Biochemist: What is the target?

Structural biologist: A bacterial GDP-mannose pyrophosphatase. The site is a stretch of beta strands and neighbouring loops, with both aromatic and charged side chains. All structures here are computed, and each substitution's effect is inferred from them rather than measured.

Biochemist: The target sequence is: MLKRWTKESSRIVTENPWWTYRLDRFRIPGGAQGEYHFVDSRGSSMVVPVDGDGRLLLVNQYRYLCDRESVEFPCGGVKEGRTHAEMAAIELEEETGHSAERLVEAGTFNPFNGVTNEMCRVYIARGLRPSDRRPDETEEFELLRCTPDEVDALITAGTIWDGMSLAAWCIVKPKLRSNE

The starting binder, a 73-residue minibinder, is: QEKSESEKVAEEVVKIMEEGAEKGDLEGAKEEAKEVVEKNGKLTRHNEFVLMIIIPMMAAYYAEQRARRRRRR

Predicted structure:
């Protein structure tokens, strides 16, 4: 087990509703001091929805920064006052129009280690049912239903290129045997 | 407690970007902020974080806030 460092102080340099820039001062074992500038996050939740036929629900959306369509699993940042599980349910409904009878946490990952402390928790959603919740008016999503083999093929083709979706699939795919 | 050079740079960059947003000159603010970072050292990990992460993220946030005001709902 590697030795842990000691946080000596922490302050917000600046923040807005989207993110917080935080600065920590720390001391390593042996007494040397340092600073860590990072994006401070409440975390995120990602959902891999599985329908009654064993198909995965993914959403296609436009990503402005890369000027490209992106096929992804539903995901969103954890809002103040919400748990990861609550946000998973909210994001599933908002992006796919479905609710789930069961949400089970399958794993976790950090999407940008060294820059942020964000932990994304990945859920498998089963018992999907249509819901009345509507997407945000400014968001446009196209729903896809894919078998696990089709998801793999989309990854191989480069159609799924979102790193968080690739990580979620890596975690979830081994668990999609019966009763998972 | 005495502030490090990287901390002073970070605070100055934040101030420049906030002031630029207030006066509607984000492009000028980005150029000024980059100059501050480059003048105070170009090879530290902290300077890379400010250049590659903070400046673009602040610019994106303020650009979006301006666009929302123009669109009016």
């Amino acid at each position: 087990m590697l030795k842990r460092w000691t946080k000596e102080s922490s302050r917000i340099v600046t923040e807005n509703p989207w993110w917080t820039y935080r600065l920590d001062r720390f001391r390593i074992p042996g007494g040397a001091q340092g600073e860590y500038h990072f994006v401070d996050s409440r975390g995120s939740s990602m959902v891999v929805p599985v329908d009654g036929d064993g198909r995965l629900l993914l959403v296609n959306q436009y990503r402005y920064l890369c000027d490209r369509e992106s096929v992804e699993f539903p995901c969103g940042g954890v809002k103040e006052g919400r748990t990861h599980a609550e946000m998973a349910a909210i994001e599933l409904e908002e992006e796919t129009g479905h609710s789930a009878e069961r949400l089970v946490e399958a794993g976790t990952f950090n999407p940008f280690n060294g820059v942020t402390n964000e932990m994304c928790r990945v859920y498998i959603a089963r018992g999907l049912r249509p819901s009345d919740r509507r997407p945000d008016e400014t968001e446009e999503f196209e729903l896809l239903r894919c078998t696990p083999d089709e998801v793999d093929a989309l990854i191989t083709a480069g159609t799924i290129w979102d790193g968080m979706s690739l990580a979620a699939w890596c975690i979830v795919k081994p668990k999609l045997r019966s009763n998972e | 407690q005495e502030k490090s050079e990287s901390e002073k740079v970070a605070e100055e960059v934040v101030k420049i970007m906030e002031e630029g947003a207030e006066k509607g000159d984000l492009e000028g603010a980005k150029e000024e902020a980059k100059e501050v970072v480059e003048k105070n050292g170009k090879l530290t990990r902290h300077n890379e974080f400010v250049l590659m992460i903070i400046i673009p993220m602040m610019a994106a946030y303020y650009a979006e806030q301006r666009a929302r005001r123009r669109r009016r709902r």

R68, in the binder's third helix, makes no steady target contact. Could R68E give a tighter hold?

Structural biologist: Yes, a tighter hold is predicted. E68 makes no steady contact either, though elsewhere binder H46 trades target E35 and H37 for a hydrogen bond to the G114 backbone. Less repulsion within the arginine-rich tail may steady the helix. This variant becomes the parent, the design to beat.

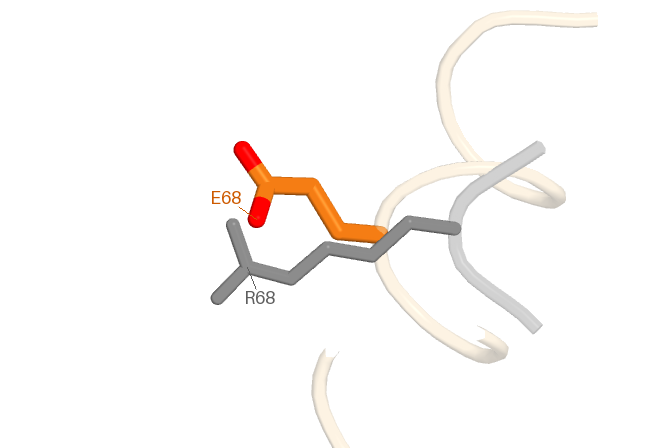
R68E, with no target residue close enough to draw; close-ups show old side chains in gray, new ones in orange and target residues in blue. In every panel, a dashed line is a polar contact in that particular model; only those that persist from model to model count as bonds in the text.

Biochemist: Binder E27, in the second helix, grazes target Y64, while Y61, in the third, rests against target N16, P17 and W18. Gain, loss or no change from E27Q with Y61D?

Structural biologist: No real change in predicted binding, so the parent stays. Q27 has no steady contact and D61 keeps only N16, suggesting that covering this loop with a ring is dispensable.

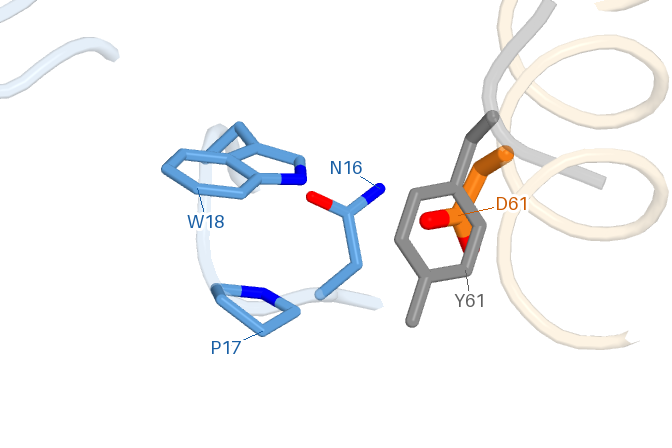
Y61D beside target N16, P17 and W18.

Biochemist: The binder's third-helix I53 nestles against target F112 and V115. I53K: keep or toss?

Structural biologist: Toss; predicted binding worsens. K53 makes no steady contact, probably because a charged side chain suits that greasy patch poorly.

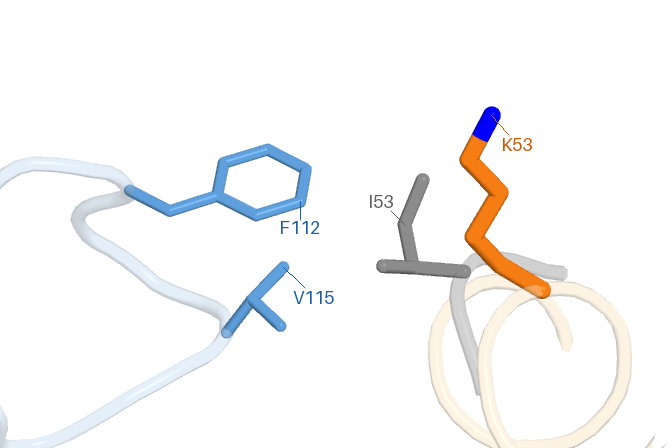
I53K beside target F112 and V115.

Biochemist: Binder E31, in the second helix, has no steady target contact. How does E31K affect recognition?

Structural biologist: Predicted recognition improves, and this becomes the parent. K31 also stays clear of the target, and binder E2 loses a backbone hydrogen bond to target R25, so contacts don't explain the gain.

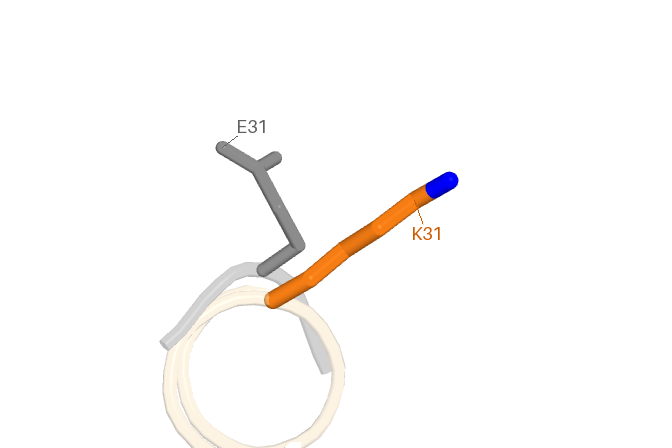
E31K, with no target residue close enough to draw.

Biochemist: The binder's first-helix E7 forms salt bridges with target R11 and R25, touches L23 and lies near the like-charged E35. Binder A60 brushes target W18. Does the E7I, A60L variant show enhanced affinity over the parent?

Structural biologist: No, predicted affinity is greatly diminished. I7 touches target R11 and L23 but cannot form salt bridges, while L60 meets target W18, Y64 and L65. Lost charge pairing is a plausible cause, though leucine's bulk could contribute.

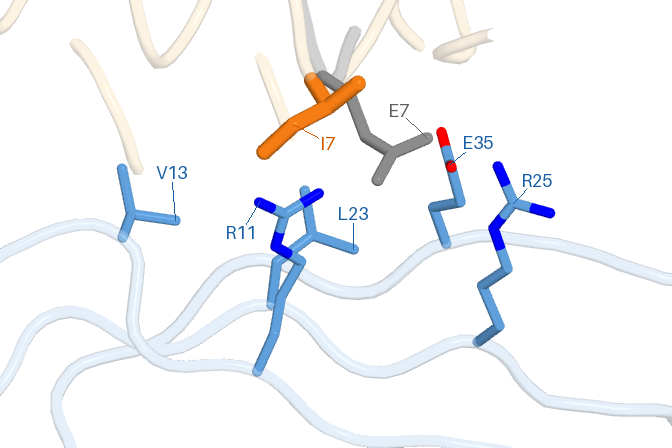
E7I among target R11, V13, L23, R25 and E35.

Biochemist: The binder's third-helix V50 sits against target H37. Could V50Y tighten the hold?

Structural biologist: No, the modelled hold is far looser. Y50 reaches target Y21, H37, F38, V39 and V115 and hydrogen-bonds to the F38 backbone, but binder H46 loses its hydrogen bonds to target Y36 and G114. Despite its extra contacts, the ring probably crowds the helix.

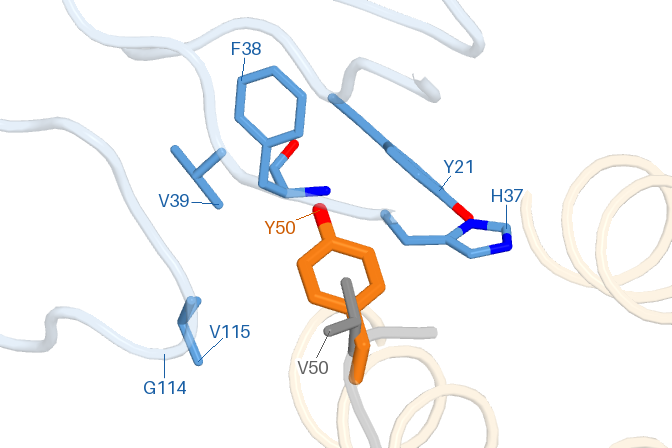
V50Y among target Y21, H37, F38, V39, G114 and V115.

Biochemist: Binder N47, in the same helix, touches target H37 and hydrogen-bonds to the E35 and H37 backbones. Y61 still covers the target's W18 loop. Gain, loss or no change from N47E with Y61F?

Structural biologist: Essentially no predicted change, and the parent stays. E47 gives up those bonds and sits near the like-charged target E35, while F61 keeps tyrosine's contacts. Neither the asparagine nor the hydroxyl seems essential, unless the effects cancel.

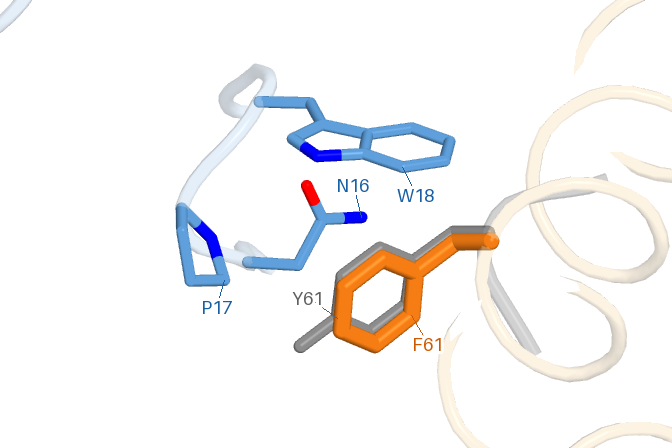
Y61F beside target N16, P17 and W18.

Biochemist: The binder's first-helix S6 hydrogen-bonds to target E35 and H37, and its third-helix M58 leans on target W19. S6P with M58E: keep or toss?

Structural biologist: Toss; predicted binding worsens sharply. P6 only skims its partners, and E58 puts a charge against W19. Proline may disturb the helix, or glutamate may be costly to bury; this variant cannot separate them.

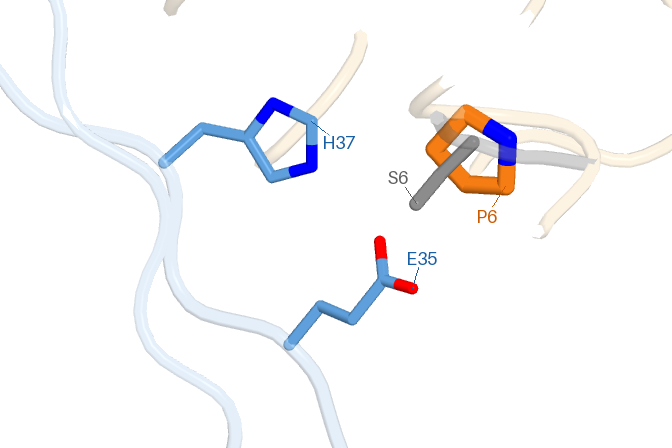
S6P beside target E35 and H37.

Biochemist: Back to binder I53, against target F112 and V115. What does I53V do to recognition?

Structural biologist: Predicted recognition looks essentially the same, so I53 stays. Valine keeps both contacts. Given the lysine result, nonpolar character seems to matter more than exact size.

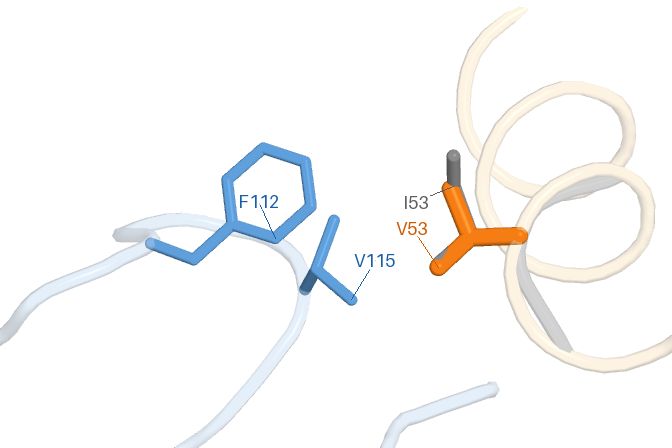
I53V beside target F112 and V115.

Biochemist: The binder's first-helix E11 forms a salt bridge with target R11, and its third-helix M57 lies against target W19 and V39. Does E11R with M57F enhance affinity?

Structural biologist: No, computed affinity is much diminished. The new arginine hydrogen-bonds to the backbone of target I12 and V13, but the salt bridge is gone. F57 keeps methionine's partners with a stiffer, bulkier side chain. Either substitution could be responsible.

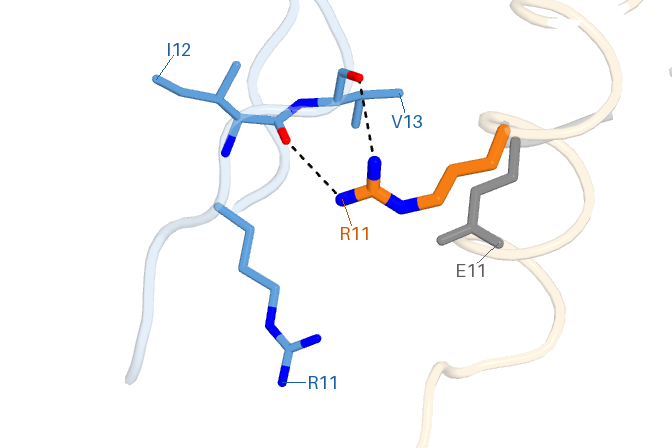
E11R beside target R11, I12 and V13.

Biochemist: The binder's third-helix H46 touches target Y36 and G114, hydrogen-bonding to both. Could H46T give a tighter hold?

Structural biologist: No, a looser hold is predicted. T46 touches only Y36 and is probably too short to bridge strand and loop. Those hydrogen bonds may not be the whole explanation, since the N47E, Y61F variant loses them without evident cost.

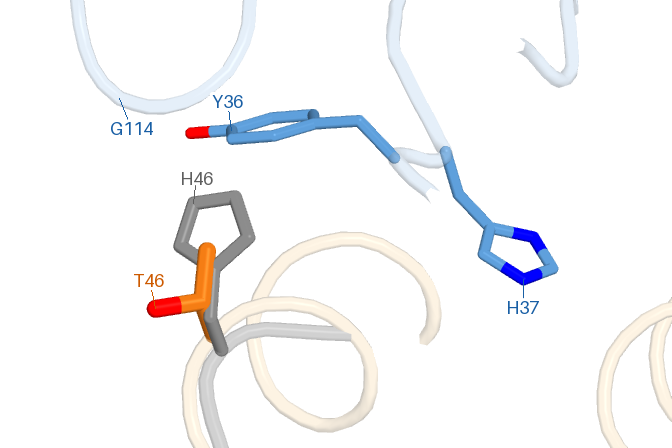
H46T beside target Y36, H37 and G114.

Biochemist: Binder L51, further along that helix, rests on target Y21. Gain, loss or no change from L51F?

Structural biologist: A predicted loss. F51 meets target H37 instead, while binder H46 and N47 lose hydrogen bonds to the target's backbone. The larger ring appears to unsettle its neighbours.

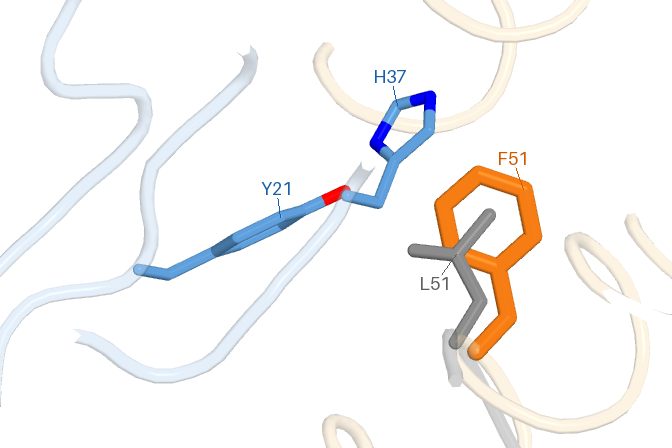
L51F beside target Y21 and H37.

Biochemist: Binder S6 again, with its hydrogen bonds to target E35 and H37. S6G: keep or toss?

Structural biologist: Either; predicted binding is about the same, so S6 stays. G6 only brushes target L23, E35 and H37. The serine's bonds seem dispensable, so the earlier S6P, M58E drop more likely reflects proline itself or the glutamate.

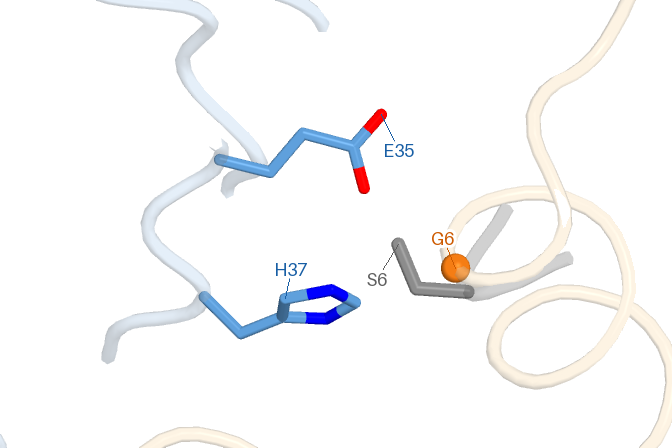
S6G beside target E35 and H37.

Biochemist: Binder N47 still bonds to the backbone of target E35 and H37, while P56, within the third helix, has no steady target contact. How does N47Q with P56N affect recognition?

Structural biologist: Recognition is predicted to improve, making this the parent. Q47 merely grazes E35 and H37, and N56 has no steady contact, so new contacts don't explain it. Removing a proline may relieve helical strain, but neither substitution is tested alone.

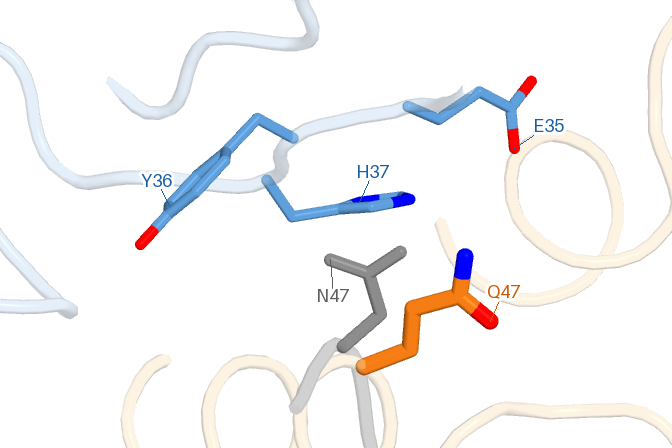
N47Q beside target E35, Y36 and H37.

Biochemist: The binder's first-helix E22 makes no steady target contact, and its third-helix I54 lies on target Y21. Does E22K with I54V enhance affinity?

Structural biologist: No, predicted affinity is comparable, and the parent stays. K22 remains off the interface, and V54 still reaches Y21, so a smaller nonpolar side chain seems sufficient.

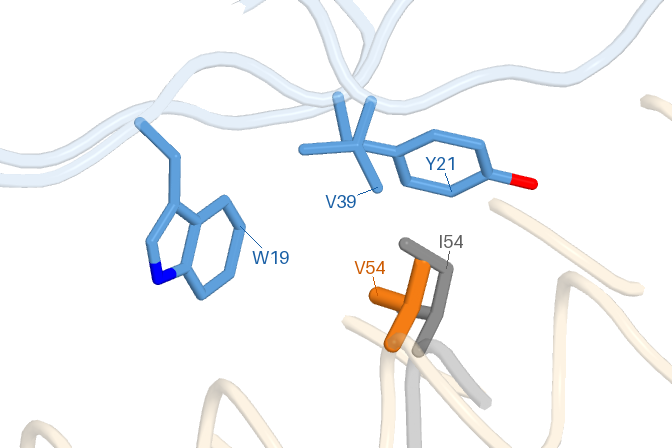
I54V beside target W19, Y21 and V39.

Biochemist: Which design is best overall?

Structural biologist: The one carrying E31K, N47Q, P56N and R68E, with a confidently modelled interface and far better predicted binding than the start: QEKSESEKVAEEVVKIMEEGAEKGDLEGAKKEAKEVVEKNGKLTRHQEFVLMIIINMMAAYYAEQRAERRRRR

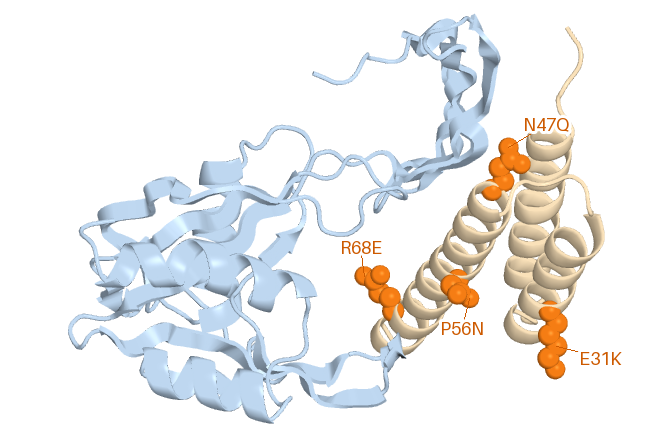
The final complex, with the target pale blue, the binder pale orange and side chains that differ from the start as orange spheres.

Biochemist: What does this target want from a binder?

Structural biologist: The predictions favor a nonpolar third-helix face: V50 on target H37, L51 and I54 on Y21, F49 and isoleucine or valine at 53 on F112 and V115, and M57 and M58 on W19. They prefer histidine to threonine at binder position 46. They also appear to favor binder glutamates at 7 and 11 facing the target's arginines, though those positions, like 57 and 58, change only in paired substitutions.

Binder positions 6 and 61 look more tolerant. The predictions disfavor aromatic bulk at 50 or 51, lysine at 53, and possibly proline within the helices. With that interface preserved, they favor tuning residues that make little or no target contact.